Q: The target is a DUF5753 domain-containing protein from Mycobacterium: MNTLTAQQLVNAITDAGLPVPGSHDVSGLRCPQVGCLDDIESDTISVMTFPSTGRAELYAGSIPDMFQIANVVVRFDASVPPGNRRSYETVLARTLE

The starting binder is a nanobody, numbered sequentially along its chain: QVQLQESGGGLVQAGGSLRLSCAASGTNLSINAVGWYRQAPGKERELVASILPNGATNYADSVKGRFTISRDNAKNTVYLQMNSLKPEDTAVYYCAVDAPYSRNEGRYRVYWGQGTQVTVSS

Structure prediction before any mutation:
Amino acid sequence: MNTLTAQQLVNAITDAGLPVPGSHDVSGLRCPQVGCLDDIESDTISVMTFPSTGRAELYAGSIPDMFQIANVVVRFDASVPPGNRRSYETVLARTLE
Amino acid sequence: QVQLQESGGGLVQAGGSLRLSCAASGTNLSINAVGWYRQAPGKERELVASILPNGATNYADSVKGRFTISRDNAKNTVYLQMNSLKPEDTAVYYCAVDAPYSRNEGRYRVYWGQGTQVTVSS
């Protein structure tokens, strides 16, 4: 079970050398509507954590083009090419093992 | 295309008041979550206040009782009334809206204004 916060996941991504420019905690704005615990948005990636894998699944399944692992849902900015997205996904998968 | 324009910032003495405005085009603020954020030099941008479509509000602990967020749906504008201002409130203040950004109906993005400077002198 994942207990890492969205900010901790973003930190793992930046520690791996991947850009997360302009990151902001938007939890107070978005999570009351979406049901997330926290949400960090940036120019490249948005990382959300949910109270459970099932809640993450419901959210991610309602919106195409979302990457999900455990209770974490990730959205990529349209400017990030699909090939580049795999690097972020790999770091997240490694971090959440 | 979503655009947000903040106004109402400026220089004010400690204990004074300012009212910030955020006028929106390309989105309807009455049906989206809207927030005010601030960023002081050398610090990360932080949420100050937010208002949901149903009217529910939330505030950072540091501003509770001093700041009030409100919305005028007819003008598509959100306000931040800032009373009892302190030097530590000095920052650039940003309006943000969580709104749909594509023809994919469940996809949302936070859009930001360019910011307005608030400076509180002692």
């Amino acid at each position: 079970m994942n207990t890492l916060t969205a900010q901790q996941l973003v930190n793992a991504i930046t520690d791996a050398g991947l850009p997360v420019p302009g990151s902001h905690d938007v939890s107070g704005l978005r999570c009351p509507q979406v049901g997330c615990l926290d949400d960090i948005e940036s120019d490249t990636i948005s990382v959300m954590t949910f109270p459970s894998t099932g809640r993450a699944e419901l959210y991610a399944g309602s919106i195409p083009d979302m990457f999900q692992i455990a209770n974490v849902v990730v959205r990529f900015d349209a400017s990030v090419p699909p090939g580049n997205r795999r690097s972020y996904e790999t770091v997240l998968a490694r971090t959440l093992e | 295309q979503v655009q947000l324009q903040e106004s109402g910032g400026g220089l004010v003495q400690a204990g004074g008041s300012l009212r910030l405005s955020c006028a929106a085009s390309g989105t309807n603020l009455s049906i989206n979550a809207v927030g005010w954020y601030r960023q002081a030099p050398g610090k990360e941008r932080e949420l100050v206040a937010s208002i949901l479509p149903n009217g529910a509000t939330n505030y950072a602990d540091s501003v509770k009782g001093r700041f009030t967020i409100s919305r005028d749906n007819a003008k598509n504008t959100v306000y931040l009334q800032m009373n009892s201002l302190k030097p530590e409130d000095t920052a650039v203040y940003y309006c943000a809206v969580d709104a749909p950004y594509s023809r994919n109906e469940g996809r949302y993005r936070v859009y930001w204004g360019q910011g307005t400077q608030v400076t509180v002198s002692s």

A: All the structures and binding outcomes here are computed predictions, with no affinity measurements behind them.

Q: Is mutating the binder's Tyr108 to Trp expected to increase its affinity for the target?

A: No, a large decrease is expected. Tyr108, in the CDR3 loop, only grazes the target's Arg30 and Arg75, and with Trp there is no reliable prediction of how the binder docks. The larger ring may not fit beside those arginines. The starting sequence remains the working design, on which the next variant is built.

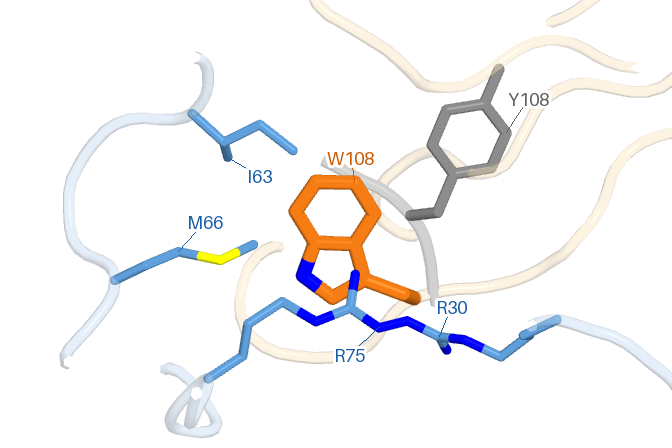
Tyr108 to Trp, with the old side chain in gray, the new one in orange, and the target's Arg30, Ile63, Met66 and Arg75 in blue. Dashes in these pictures mark polar contacts in a single prediction; the text counts only contacts that most of the models share.

Q: If Gly106 to Leu and Arg109 to Tyr were made together, would binding suffer?

A: Yes, predicted binding would suffer badly. In CDR3, Gly106 brushes the target's Ile63, while Arg109 forms a salt bridge with the target's Asp77 despite lying near its positively charged Arg75. The variant has no convincing bound arrangement. Losing either the bridge or glycine's flexibility could be responsible.

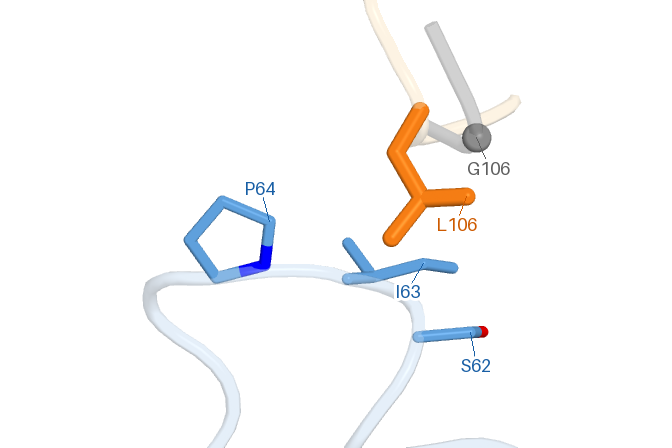
Gly106 to Leu, overlaid on the working design's pose, beside the target's Ser62, Ile63 and Pro64.

Q: Is Val110 to Asn an upgrade over the working design?

A: No, it's a steep predicted downgrade. Val110, in CDR3, rests against the target's Val26, Leu29 and Glu41, and makes a backbone hydrogen bond to that glutamate. With Asn, the binder cannot be placed with confidence. A polar amide is probably a poor partner for this largely nonpolar patch.

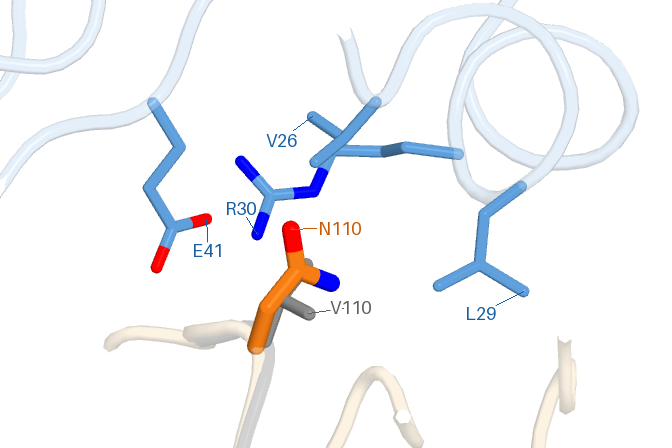
Val110 to Asn, overlaid on the working design's pose, among the target's Val26, Leu29, Arg30 and Glu41.

Q: Should I expect Asp98 to Leu plus Arg103 to Gly to leave binding intact, or change it?

A: Expect a change for the better. In CDR3, Asp98 lies against the target's Leu29 and Arg30, forming a salt bridge with the latter. Leu gives up the bridge and fits against Arg30 and Gln33, perhaps suiting the hydrocarbon stretches of those target side chains. Binder position 103 makes no lasting contact as either Arg or Gly, though an effect on loop shape is possible, so neither mutation can take sole credit. Both enter the working design.

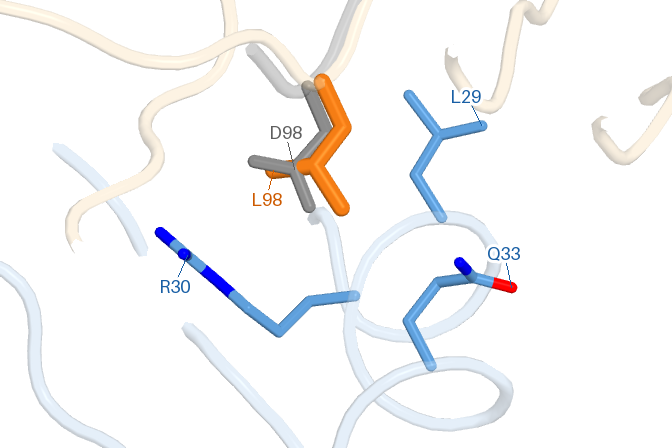
Asp98 to Leu, with the target's Leu29, Arg30 and Gln33.

Q: Would Ala33 to Trp with Arg109 to Tyr be a step backward?

A: Yes, modelled binding worsens sharply. In the working design, Ala33 of CDR1 touches the target's Gln33, and Arg109 forms salt bridges with the target's Glu41 and Asp77. The variant yields no dependable complex. Trp may crowd the interface and Tyr cannot replace a positive charge, but the two effects can't be separated here.

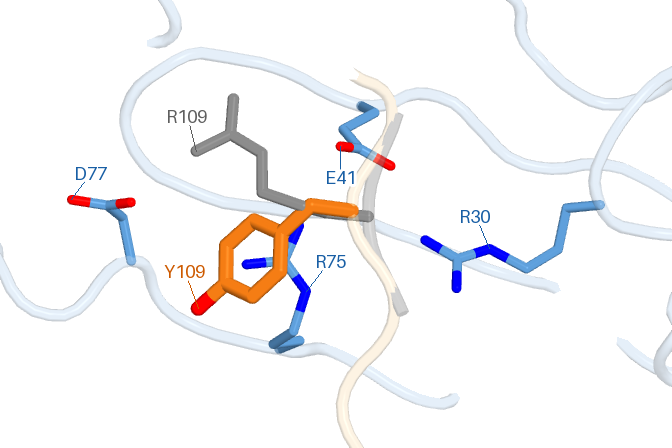
Arg109 to Tyr, overlaid on the working design's pose, with the target's Arg30, Glu41, Arg75 and Asp77.

Q: True or false: a variant with Pro53 to Leu and Leu98 to Ile would outperform the working design.

A: False, it is predicted to fall far short. Position 53, in CDR2, skims the target's Gln33 with either residue. At position 98, Ile meets the target's Leu29 and Arg30, where Leu meets Arg30 and Gln33. The binder's Val110 also loses its contact with Leu29 and its backbone hydrogen bond to the target's Glu41, which may be the real cost.

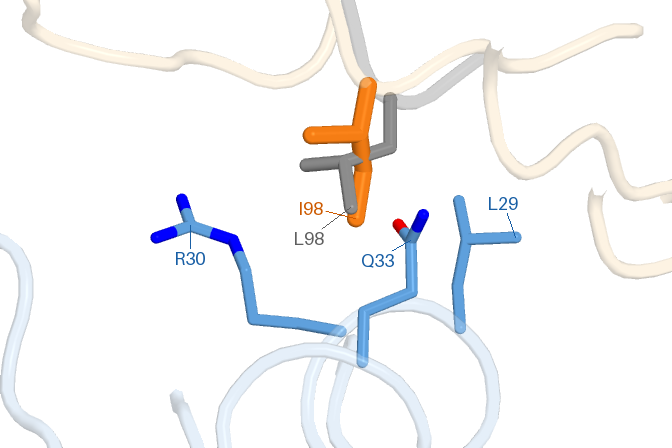
Leu98 to Ile, with the target's Leu29, Arg30 and Gln33.

Q: Is Gly35 to Pro expected to raise affinity?

A: No, a large drop is expected. Gly35, at the end of CDR1, makes only glancing contact with the target's Leu29, and Pro leaves the docking uncertain. Proline adds bulk and removes a backbone hydrogen-bond donor, so it may distort the binder's strand here.

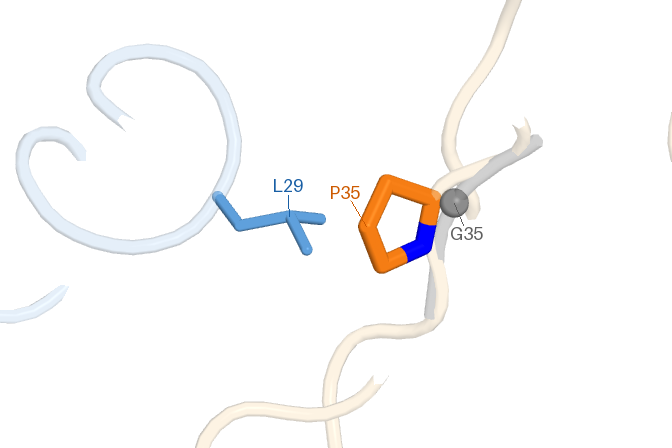
Gly35 to Pro, overlaid on the working design's pose, near the target's Leu29.

Q: If Val110 were mutated to Ile, would binding suffer?

A: Yes, severely, according to the prediction. Ile keeps valine's nonpolar, branched character and adds just one carbon, yet the fit against the target's Val26, Leu29 and Glu41 gives way to an unreliable placement. This suggests that size matters here as well as polarity.

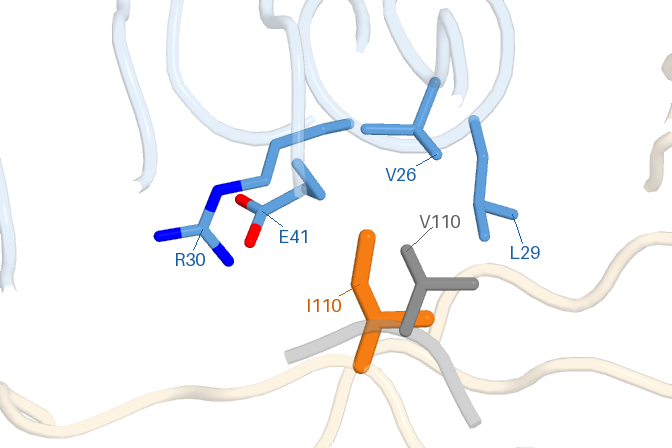
Val110 to Ile, among the target's Val26, Leu29, Arg30 and Glu41.

Q: Is Val110 to Arg an upgrade for binding?

A: No, it's a major computed downgrade. Arg could in principle pair with the target's Glu41, but no trustworthy complex emerges. A long, charged side chain probably cannot occupy valine's place against the target's Val26 and Leu29.

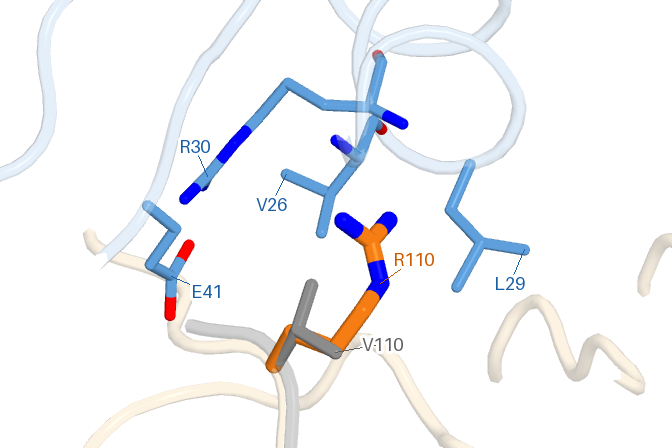
Val110 to Arg, overlaid on the working design's pose, with the target's Val26, Leu29, Arg30 and Glu41.

Q: Should I expect Ala96 to Asn to leave binding intact, or change it?

A: Expect it to change, much for the worse. Ala96, at the base of CDR3, just reaches the target's Leu29. With Asn, the binder finds no well-defined position. So light a contact need not mean spare room, and a larger, polar group may intrude on that leucine.

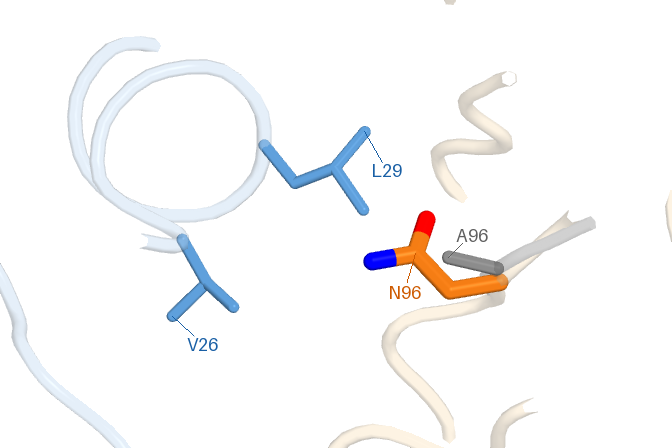
Ala96 to Asn, overlaid on the working design's pose, near the target's Val26 and Leu29.

Q: Would Leu98 to Ile on its own be a step backward?

A: Yes, predicted binding worsens greatly. Ile again trades the target's Gln33 for Leu29 while keeping Arg30, and the binder's Val110 again loses its Leu29 contact and its backbone bond to Glu41. This mutation therefore does the damage even without Pro53 to Leu. Ile branches closer to the backbone than Leu, which may shift how CDR3 sits.

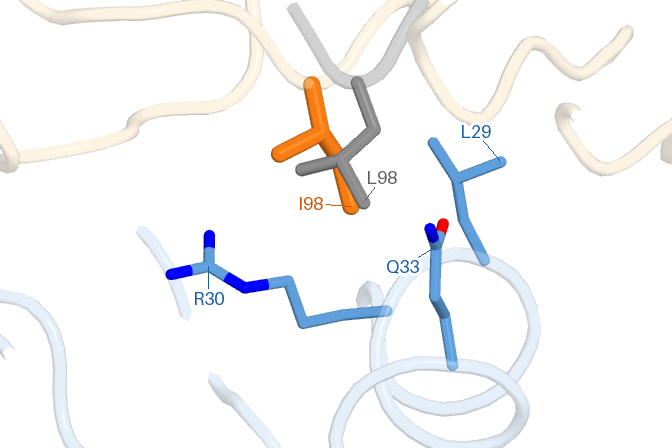
Leu98 to Ile, beside the target's Leu29, Arg30 and Gln33.

Q: True or false: the Arg109 to His variant would outperform the working design.

A: False, it is expected to underperform by a wide margin. Arg109 pairs with the target's Glu41 and Asp77, whereas His, shorter and mostly uncharged, keeps no consistent contact. The backbone bond from neighbouring Val110 to Glu41 also disappears, suggesting that the arginine helps hold this stretch of CDR3 against the target.

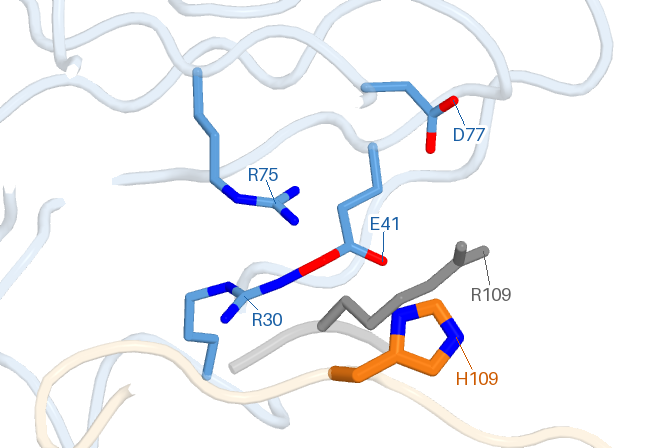
Arg109 to His, with the target's Arg30, Glu41, Arg75 and Asp77.

Q: Are Gly35 to Ser and Arg107 to Ser together expected to increase affinity?

A: No, a large decrease is expected. Gly35 sits at the edge of the target's Leu29, while Arg107, in CDR3, leans on the target's Ile63 and forms a salt bridge with its Asp65. The variant cannot be docked reliably. Crowding at 35, lost reach and charge at 107, or both could explain it.

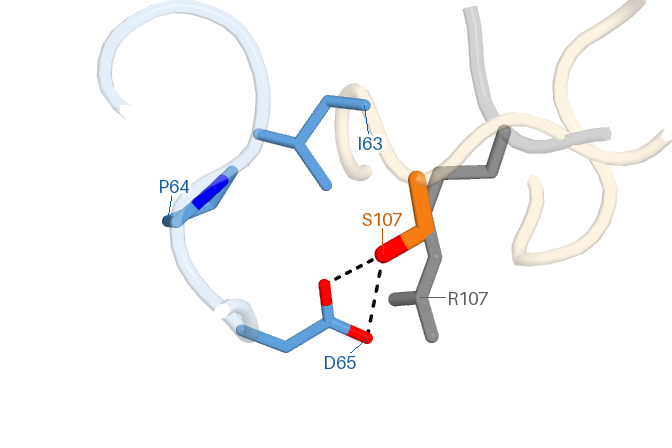
Arg107 to Ser, with the target's Ile63, Pro64 and Asp65.

Q: If Leu98 were mutated to Trp, would binding suffer?

A: Yes, modelled binding would suffer heavily. Trp keeps the contacts with the target's Arg30 and Gln33 and adds its Leu29 and Val34, and the binder's Val110 now touches Arg30 too. However, the binder's Tyr108 loses the backbone hydrogen bond it makes to Arg30 in the working design. The big ring may displace that arginine or the loop, at a cost the extra contact does not repay.

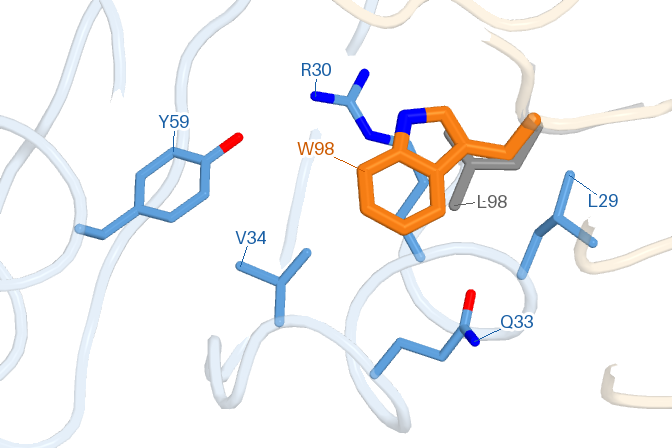
Leu98 to Trp, with the target's Leu29, Arg30, Gln33, Val34 and Tyr59.

Q: Is Ala33 to Pro an upgrade over the working design?

A: Yes, it's a predicted upgrade. Both residues sit against the target's Gln33, so that contact doesn't explain the gain. Proline may steady CDR1 while remaining compact enough to fit. Pro33 joins Leu98 and Gly103 in the working design.

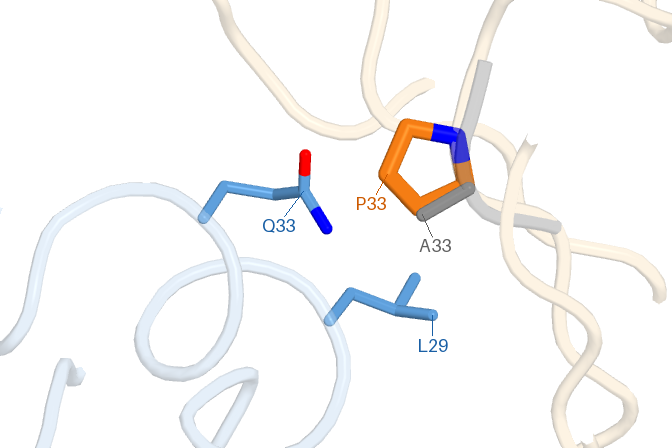
Ala33 to Pro, with the target's Leu29 and Gln33.

Q: Should I expect Leu98 to Glu to leave binding intact, or change it?

A: Expect a large change for the worse. Leu98 now nestles against the target's Leu29 and Arg30, and Glu leaves no credible binding arrangement. The original Asp does form a salt bridge with Arg30, so charge alone is an incomplete explanation. The longer acid may place its charge poorly while sacrificing leucine's nonpolar surface.

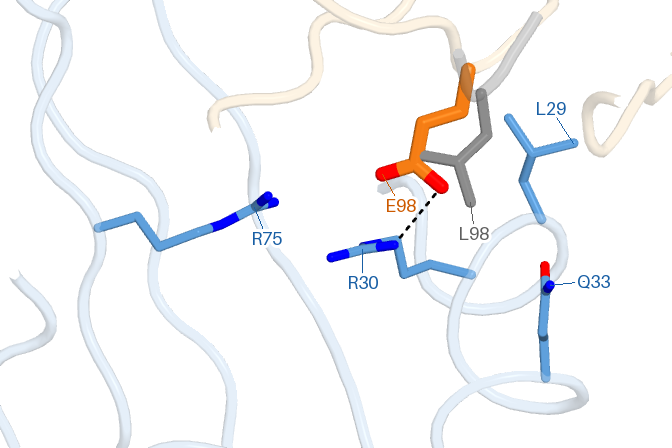
Leu98 to Glu, with the target's Leu29, Arg30, Gln33 and Arg75.

Q: Would Ala96 to His be a step backward for this binder?

A: Yes, computed binding becomes far worse. Ala96 lightly touches the target's Leu29, and His, like Asn, leaves the binder's position unresolved. Both are larger and more polar than alanine, so either property could be at fault.

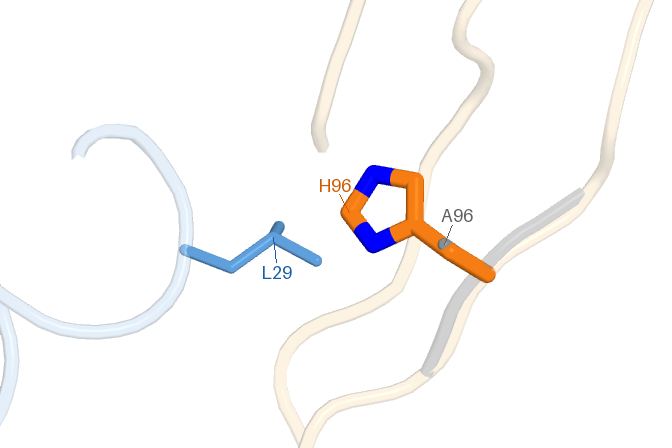
Ala96 to His, overlaid on the working design's pose, near the target's Leu29.

Q: True or false: the Tyr108 to Thr variant would outperform the working design.

A: True, it is predicted to bind better. Thr keeps tyrosine's backbone hydrogen bond to the target's Arg30 and adds a side-chain hydrogen bond to the same residue. Its hydroxyl sits close to the backbone, apparently well placed for that arginine, which is something neither Tyr nor Trp offers. Thr108 enters the working design.

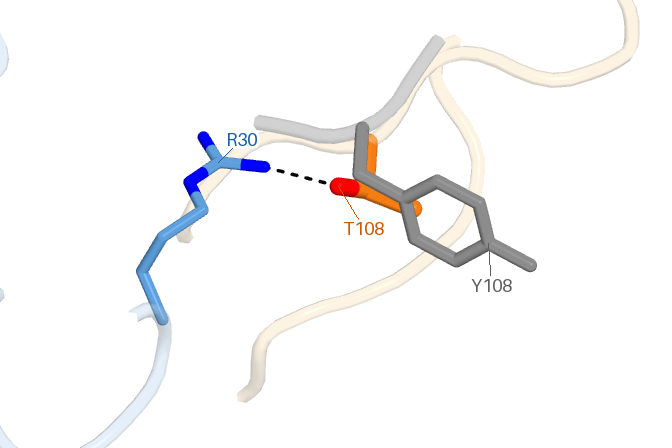
Tyr108 to Thr, with the target's Arg30.

Q: Which design is best overall?

A: The one carrying Ala33 to Pro, Asp98 to Leu, Arg103 to Gly and Tyr108 to Thr. It is predicted to bind far better than the starting nanobody, and its interface is modelled with confidence.

Its sequence is: QVQLQESGGGLVQAGGSLRLSCAASGTNLSINPVGWYRQAPGKERELVASILPNGATNYADSVKGRFTISRDNAKNTVYLQMNSLKPEDTAVYYCAVLAPYSGNEGRTRVYWGQGTQVTVSS

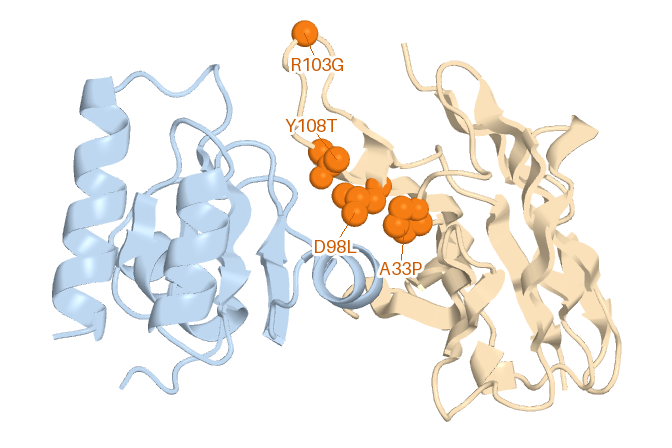
The whole final complex, with the target in pale blue, the binder in pale orange, and the side chains that differ from the start as orange spheres.

Q: What does this target want from a binder?

A: The predictions favor a close fit around the target's helical Leu29 and Arg30 and the nearby Val26 and Glu41. CDR3 supplies much of it, with a compact, nonpolar Val at 110, the particular shape of Leu at 98, and a small hydrogen-bonding Thr at 108. In CDR1, Pro33 is preferred against the target's Gln33. The binder's framework covers the rest, with Tyr37 on the target's Leu29, Leu47 on Gly28, Arg45 on His24, and Trp112 on His24 and Val26, though no variant tests those positions.

The predictions also favor keeping the binder's Arg109, although its salt bridges are not among the final design's contacts. Its Arg107 still rests on the target's Ile63, but no variant isolates that contribution.

On the binder, they argue against enlarging Ala96 or putting Pro in place of Gly35, both close to the target's Leu29, and against Trp at 98 or 108, Glu at 98, and polar or charged residues at 110. Even conservative swaps to Ile at 98 or 110 are disfavored, as are mutations that cost the backbone hydrogen bonds to the target's Glu41 and Arg30.